Tuning an antibody against an ABM domain protein

The surface this antibody covers is mostly helical, with a short loop at one edge and many glutamates among its hydrophobic and polar side chains. It belongs to an ABM domain-containing protein from Streptomyces. Nothing here has been assayed: the structures and all effects on binding are a model's predictions.

The target sequence is: MSQMALCVRFTLRDGAGEEFDELVQEAVAAVLEHEPDTLVYACSEVEGAPNQRVFFELYADRAAFDEHGRQPHVRHFLSESKKYAEKTEIDHLRPYAGKFPSPPA

The starting antibody Fv is: VH: EVQLVQSGAEVKKPGASVKVSCKASGYTFIGFPMHWVRQAPGQGLEWIGGINPLLGTAKYRRKFQGRVTMTADTSTSTVYMELSSLRSEDTAVYYCTRGLYGNPFSFGAYWGQGTLVTVSS VL: DVQVTQSPSSLSASVGDRVTITCRSSQSSDPLLGNLRLSWYLHKPGKAPQLLIYGASNRASGVPDRFSGSGSGTDFTLTISSLQPEDFATYYCLQRGESSYTFGQGTKVEIK

A model of the two together, with the target as the first chain:
């Protein structure tokens, strides 16, 4: 076992949302292509807080999480997004219950 | 290698529509926005709009709002630009162009070969 | 939309000359974002445009070091330190606004 998850909140520099979202586009495309064991990588706007973005990330296990962290596109995103985010807050989560999309066979 | 291959030249009458395609290859299609830029004879460059293939959302220059539609087909890695209610002033070479990796403010890392659209009576 | 004005509209120069082209935006914005949102292009008839400078001052891949960009806020400059025969072209700045992009009207650099 066990799955690992993150909740990541970005507080963006005023006016930088569109630029940040284009960097997210690059990152999501790379996650979709290269990370079969990243089960959820959901990037959301926050209603009522236009300068925030929240990522919910779910990994099959610790190895999947560590592999995500080693990806060049992840390092690139973290490096470039600092230009547009004033603050990043990370909660490391242990899923204990829920309903998830159907897993791959 | 990255390639952007556009559809061929078009001749149209005023009031008609034109749909220009841009087929992308050599990179992860949904990872980059695609922009359209045109140049009319004797005129400068003009940004028309751009599309985000991941989200399917597009943004257009105000003067084209209501006349232009951009769409993306991820199954064929192709972006389309449709311009309606054509006028003679729309005679131009139309280019598709992709953004730079890691730099969301810039495009022009790669360009299509251009598509001449001629609007004449 | 953001208004963008280039100066001059055209110029004549000789090989070896230092050339300076300016770009002024009607919108005053956050200096950091303003710089990140400014690009320069070169365009020759019959060819696709070529990106020269992005983020106000960063040379695109393969662009010679005689091209440099500077400025901040609303005023930006492209400098060619020693004009070469292949540099005779029309130059455009591009300003990204909040939801659109605006090219300057262009500066034609012609051989004297």
């Amino acid at each position: 076992m066990s799955q690992m998850a993150l909740c990541v909140r970005f507080t963006l520099r005023d006016g930088a949302g569109e630029e940040f979202d284009e960097l997210v586009q690059e990152a999501v495309a790379a996650v979709l292509e290269h990370e079969p064991d990243t089960l959820v990588y959901a990037c959301s706007e926050v209603e009522g807080a236009p300068n925030q973005r929240v990522f919910f990330e779910l990994y099959a296990d610790r190895a999947a999480f560590d592999e995500h962290g080693r990806q060049p596109h992840v390092r690139h995103f973290l490096s470039e997004s600092k230009k547009y985010a004033e603050k990043t807050e990370i909660d490391h989560l242990r899923p204990y219950a829920g309903k998830f999309p159907s897993p791959p066979a | 290698e990255v390639q952007l291959v556009q559809s061929g030249a078009e001749v149209k009458k005023p009031g008609a529509s034109v749909k220009v395609s841009c087929k992308a290859s050599g990179y992860t299609f949904i990872g980059f926005p695609m922009h359209w830029v045109r140049q009319a004879p004797g005129q400068g460059l003009e940004w028309i709009g751009g599309i985000n293939p991941l989200l399917g959302t597009a943004k257009y220059r105000r003067k084209f709002q209501g006349r232009v539609t951009m769409t993306a087909d991820t199954s064929t890695s192709t972006v389309y630009m449709e311009l309606s209610s054509l006028r003679s002033e729309d005679t131009a070479v139309y280019y598709c162009t992709r953004g730079l990796y890691g730099n969301p403010f810039s495009f022009g890392a790669y360009w299509g070969q251009g598509t001449l659209v001629t609007v004449s009576s | 939309d953001v208004q963008v004005t280039q100066s001059p509209s055209s110029l004549s120069a000789s090989v070896g000359d230092r050339v300076t082209i300016t770009c002024r935006s009607s919108q005053s914005s956050d200096p950091l974002l303003g710089n990140l949102r400014l690009s320069w292009y070169l365009h020759k008839p019959g060819k696709a445009p070529q990106l020269l400078i992005y983020g106000a001052s960063n040379r695109a891949s393969g662009v010679p070091d005689r091209f440099s960009g500077s400025g901040s806020g609303t005023d930006f400059t492209l400098t060619i330190s020693s004009l070469q025969p292949e540099d005779f072209a029309t130059y455009y700045c591009l300003q990204r606004g909040e939801s659109s992009y605006t090219f300057g009207q262009g500066t034609k650099v012609e051989i004297k």

Antibody residues are marked VH or VL and numbered sequentially along each chain. Each step applies one or more swaps to the baseline, meaning the best design so far.

Is binding impaired by VH N52T? Yes, severely, the model predicts. The asparagine in CDR-H2 lies against target Q25 and hydrogen bonds to it. Threonine is also polar, but it is shorter and branched, so it may not reach that partner. The variant cannot be placed reliably on the target, and the asparagine stays.

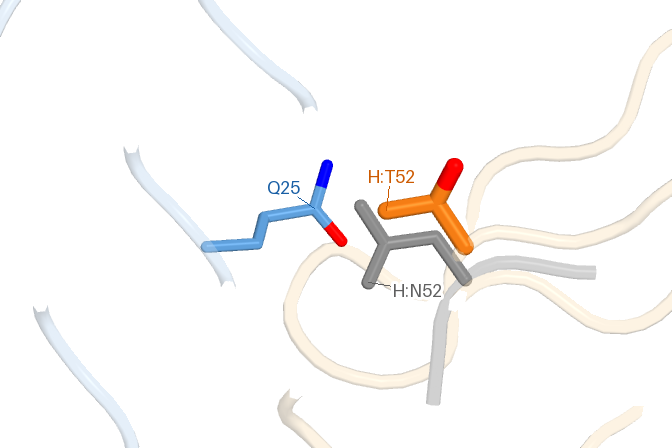
VH N52T beside target Q25, with the old side chain in gray, the new one in orange and the target in blue. Here and below, any dashes link polar atoms that lie close in one sampled model; the text counts only contacts that most of the models share.

Good or bad for binding: VH I30T with VL E98D? Bad, by prediction. In CDR-H1, threonine keeps the backbone hydrogen bond to target Q25 but gives up isoleucine's packing against target A29. In CDR-L3, the shorter aspartate loses a faint contact with target E18, and VH K59 also stops resting against that glutamate. This step alone cannot divide the blame.

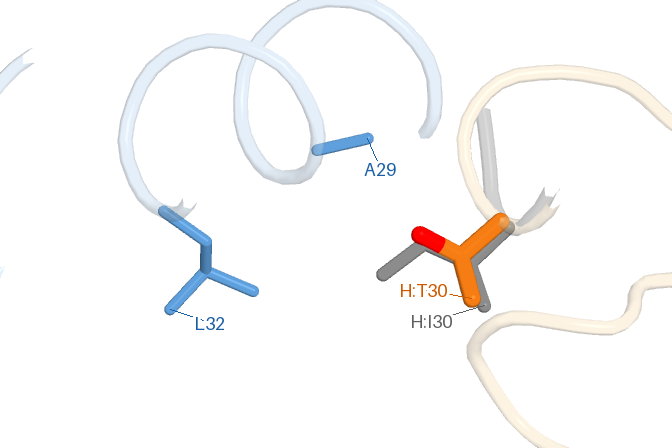
VH I30T with target A29 and L32.

Suppose VH G31T and VH G102H were present. Would the antibody become a poorer binder? Yes, a far poorer one in the model, with no dependable binding pose. VH G31 skims target Q25, E26 and A29, while the backbone of VH G102 in CDR-H3 hydrogen bonds to target E26. Glycine lets a loop come very close to a helix, so either new side chain may be too bulky.

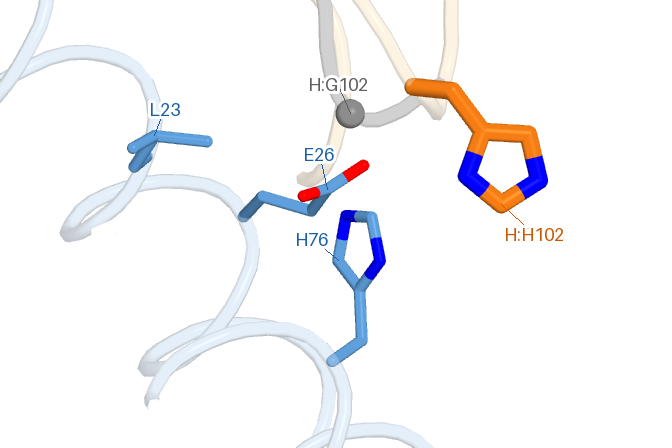
VH G102H among target L23, E26 and H76.

Is binding impaired by VH P33A with VH P104V? Yes, predicted binding falls sharply, and the antibody's placement becomes uncertain. VH P33 only grazes target E22 and Q25, but VH P104 nestles against target E19, E22 and L23. Proline both stiffens a loop and offers a compact nonpolar surface, and either property could be missed here.

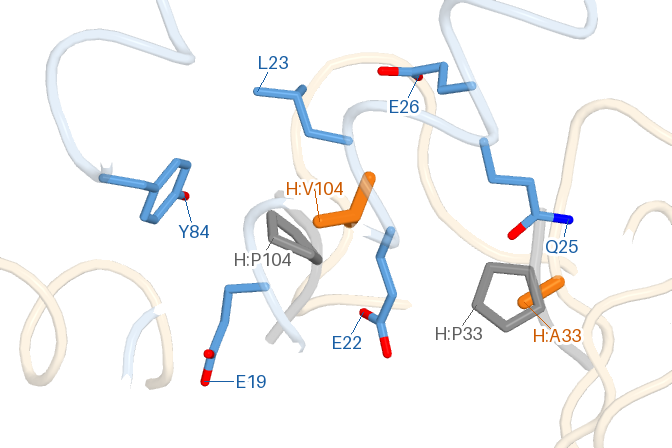
VH P104V and VH P33A facing target E19, E22, L23 and Q25.

Good or bad for binding: VH G31A? Bad, according to the model. Alanine brushes target Q25, E26 and A29 just as glycine does, so the contacts do not explain the drop. Perhaps CDR-H1 needs glycine's backbone freedom, or has little room for even a methyl group.

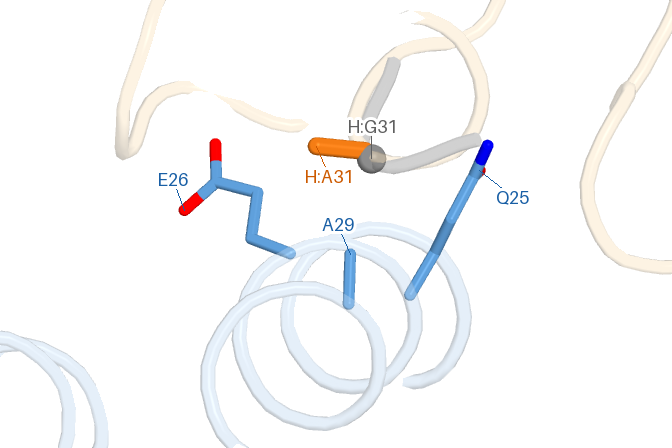
VH G31A near target Q25, E26 and A29.

Suppose VH I30T were present on its own. Would the antibody bind more poorly? Yes, it is expected to. The backbone bond to target Q25 survives, while the packing against target A29 disappears. The swap is therefore costly without VL E98D, probably because a smaller, more polar side chain covers alanine's methyl group less well.

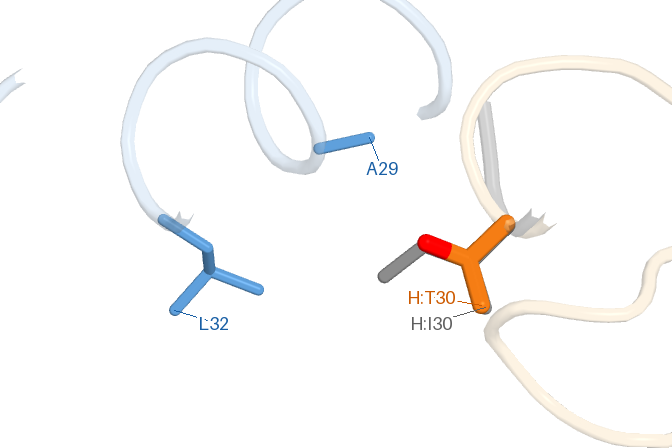
The single swap VH I30T beside target A29 and L32.

Is binding impaired by VH T28Y with VH I30V? Yes, heavily in the prediction, which yields no trustworthy complex. The swaps remove the threonine that hydrogen bonds to target E33 and shorten the isoleucine lying on target A29. Tyrosine may be too large, valine too short, or both.

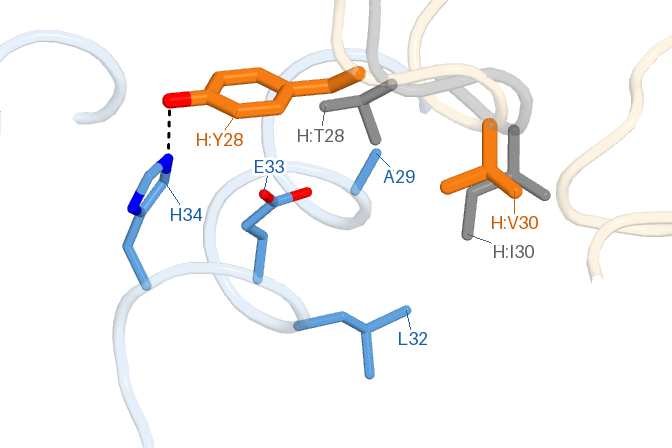
VH T28Y and VH I30V with target A29, L32, E33 and H34.

Good or bad for binding: VH T28V? Neither, as far as the model can tell. Valine has nearly threonine's shape, and it trades the hydrogen bond to target E33 for packing against target A29 and E33. Elsewhere, VH F105 leaves target Y84 and VL R96 loses its salt bridge to target E19. The hydrogen bond looks replaceable, but with no gain the starting design remains the baseline.

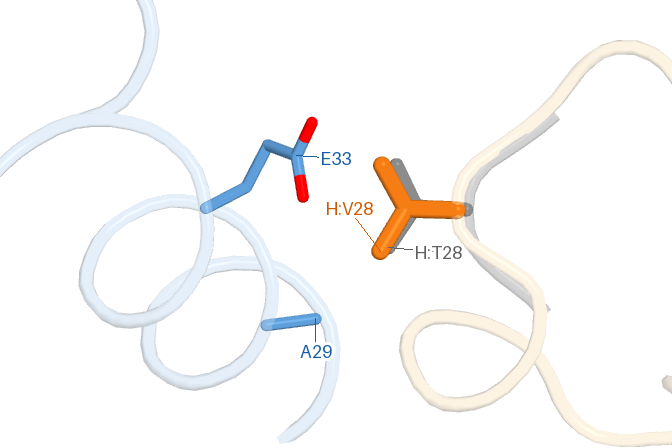
VH T28V next to target A29 and E33.

Suppose VH P33N and VL L32F were present. Would this be a poorer binder? No, it is predicted to be a better one. Asparagine turns proline's glancing contact with target Q25 into a hydrogen bond. In CDR-L1, phenylalanine keeps leucine's contact with target R13 and extends to target K83 and Y84, as a broad ring plausibly can.

Either swap could be responsible, and the gain comes despite some losses: the VH F32 backbone bond to target Q25, and the packing of VH K59 against target E18 and VL L33 against target Y84. Both swaps enter the baseline.

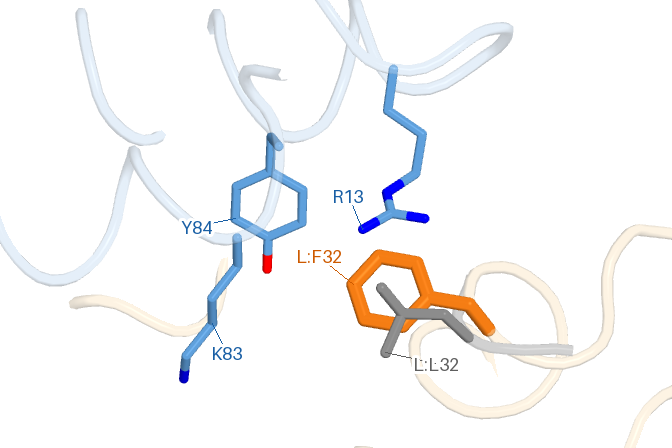
VL L32F with target R13, K83 and Y84.

Is binding impaired by VH N33P with VH Y101F? Yes, the computed loss is large. Restoring proline removes the side-chain hydrogen bond to target Q25, although the VH F32 backbone bond to it returns. In CDR-H3, phenylalanine sits against target E26 and H76 as tyrosine does. The lost asparagine bond is the visible suspect, but tyrosine's hydroxyl may matter too.

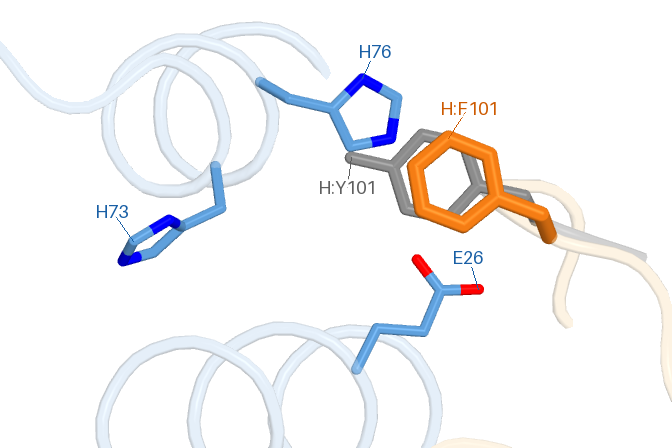
VH Y101F beside target E26, H73 and H76.

Good or bad for binding: VH I30T on the updated baseline? Bad again, the model says. Threonine holds the backbone bond to target Q25 and lets go of target A29. VH T28 now leans on target E33, but that apparently cannot replace isoleucine's hydrophobic contact.

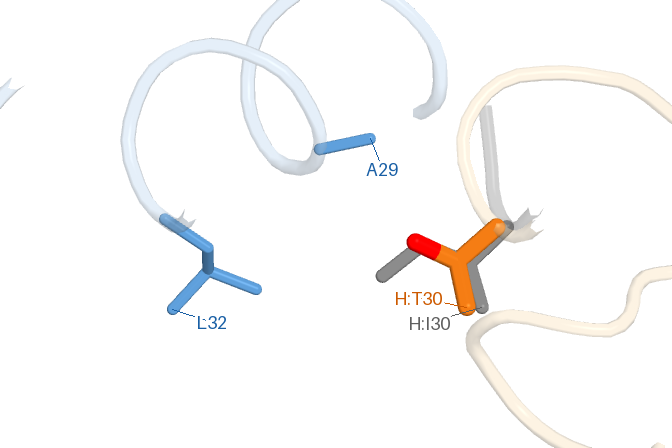
VH I30T shown with target A29 and L32.

Suppose VH L54P and VL R96K were present. Would the antibody become a poorer binder? Yes, a much poorer one by prediction, with no reliable docking arrangement. VH L54 covers target Q25 and V28, and proline could distort its CDR-H2 loop. VL R96 forms salt bridges from CDR-L3 to target E18 and E19. Lysine keeps the charge but lacks arginine's broad, forked tip, which may be needed to span neighboring glutamates.

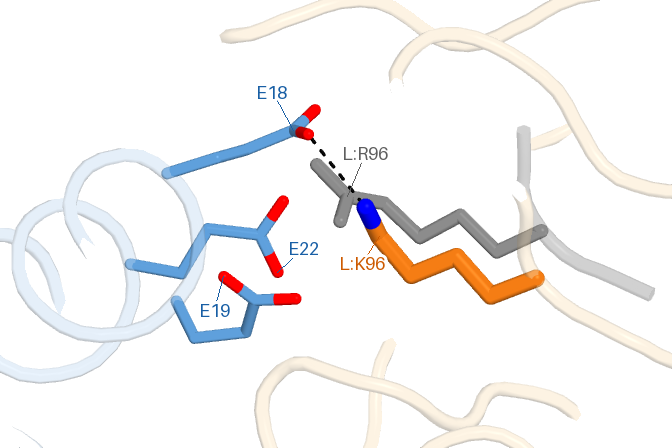
VL R96K facing target E18, E19 and E22.

Is binding impaired by VH L100R with VH P104R? Yes, modelled binding weakens. Arginines might seem suited to an acidic surface, yet neither makes a lasting contact. Proline's fit against target E19, E22 and L23 goes, as do leucine's light touch on target E26 and the VH G102 backbone bond to it. VH F32 settles onto target E26 and VH F105 onto target E22 and L23, evidently without making up the difference.

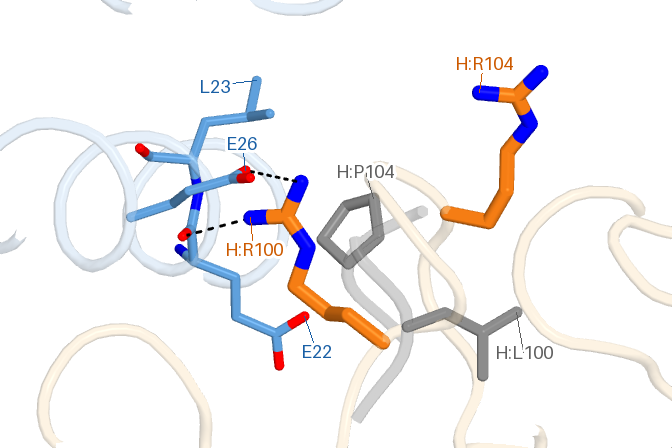
VH P104R and VH L100R near target E22, L23 and E26, with the old binder laid onto the new pose.

Good or bad for binding: VH F105N with VL R37G? Bad, in the computed comparison. Asparagine exchanges the ring's packing against target E19 for a hydrogen bond to target Y84. Glycine forfeits arginine's salt bridge to target E19 and its hydrogen bond to the backbone of target G15. New packing, of VL L33 on target Y84 and VL R96 on target E19, seems too little to compensate.

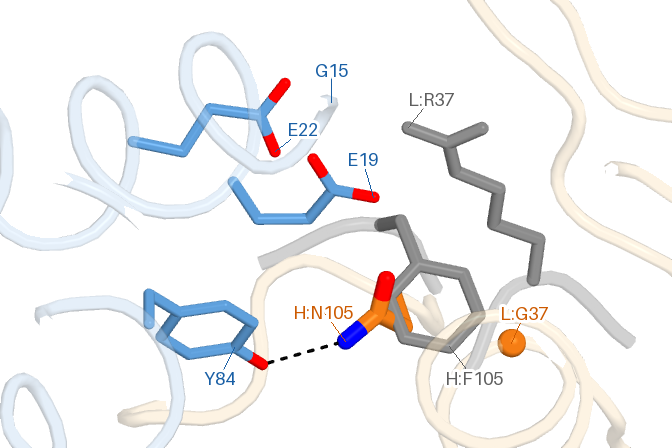
VH F105N and VL R37G with target G15, E19, E22 and Y84.

Suppose VH L100K and VL D30P were present. Would this be a poorer binder? No, the model expects a better one, and both swaps join the baseline. Lysine only brushes target E26, as leucine does, while proline shifts a faint contact from target R13 to D14 and G15.

The clearer changes lie elsewhere. VH F32 gains packing against target E26, and the VL S99 backbone bonds to target E18. Meanwhile VH K59 loses its salt bridge to target E18, VH P104 parts from target E22, and VL L36 from target Y84. A more positive antibody may suit this acidic patch, or proline may steady CDR-L1, but neither swap is tested alone.

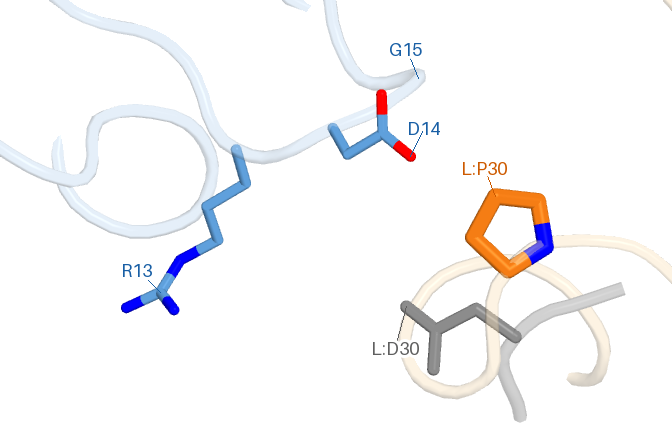
VL D30P beside target R13, D14 and G15.

Is binding impaired by VH G31R with VH N33L? Yes, predicted binding suffers greatly, and no convincing pose emerges. Arginine lands where even alanine is unfavorable, and leucine's side chain cannot make asparagine's hydrogen bond to target Q25. Either could account for the loss.

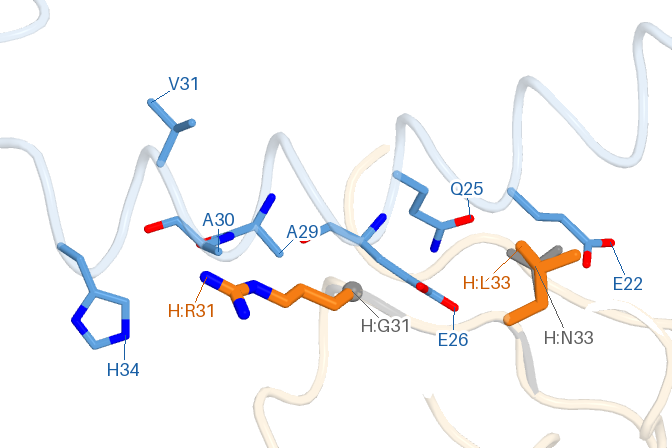
VH G31R and VH N33L near target E22, Q25, E26 and A29, with the variant laid onto the earlier design's pose.

Good or bad for binding: VL G34R? Good, the model predicts, and the swap is kept. Neither residue holds a contact with the target from this CDR-L1 position, and VL L33 loses its packing against target G15, so contacts do not explain the gain. Longer-range attraction to the glutamates or a change in loop shape might.

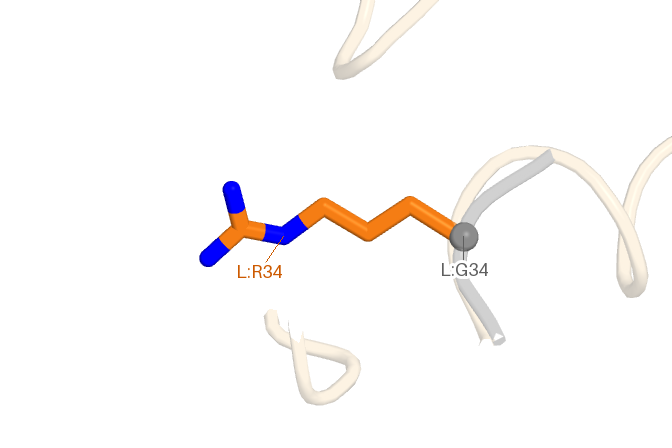
VL G34R, with no target residue close enough to draw.

The best design overall carries VH P33N, VH L100K, VL D30P, VL L32F and VL G34R, and its predicted binding is far better than that of the starting antibody.

Its sequence is: VH: EVQLVQSGAEVKKPGASVKVSCKASGYTFIGFNMHWVRQAPGQGLEWIGGINPLLGTAKYRRKFQGRVTMTADTSTSTVYMELSSLRSEDTAVYYCTRGKYGNPFSFGAYWGQGTLVTVSS VL: DVQVTQSPSSLSASVGDRVTITCRSSQSSPPFLRNLRLSWYLHKPGKAPQLLIYGASNRASGVPDRFSGSGSGTDFTLTISSLQPEDFATYYCLQRGESSYTFGQGTKVEIK

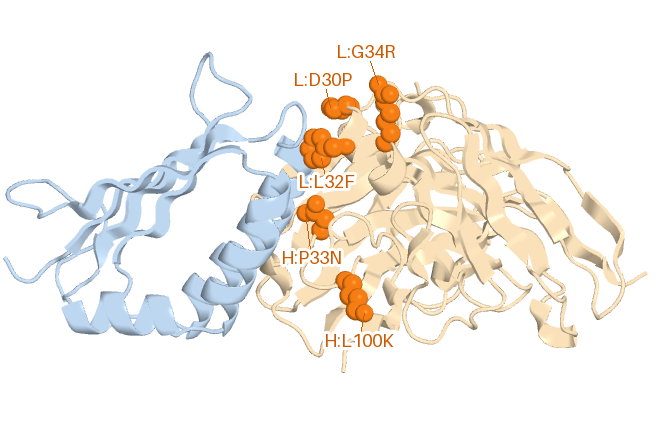
The whole final complex, with the target in pale blue, the antibody in pale orange and the side chains that differ from the start as orange spheres.

What does this target want from a binder? The predictions favor hydrogen bonds to target Q25 from asparagines at VH 33 and VH 52, flanked by hydrophobic VH I30 on target A29 and VH L54 on target V28. They favor keeping glycine at VH 31 and VH 102, proline at VH 104 and a small branched residue at VH 28. Aromatic rings cover the surroundings, with VH Y101 on target E26 and H76, VH F105 on target E19 and Y84, and VL F32 ending up on target R13 and A16. Arginines at VL 37 and VL 96 engage the acidic cluster of target E18, E19 and E22. Several of these preferences rest on paired swaps and are correspondingly less certain.

The predictions also lean toward extra positive charge at the margins, as at VL 34 and possibly VH 100. They argue against threonine at VH 30 or VH 52, against adding bulk to the glycines that meet the helix, and against giving up a close-fitting residue merely to add a charge.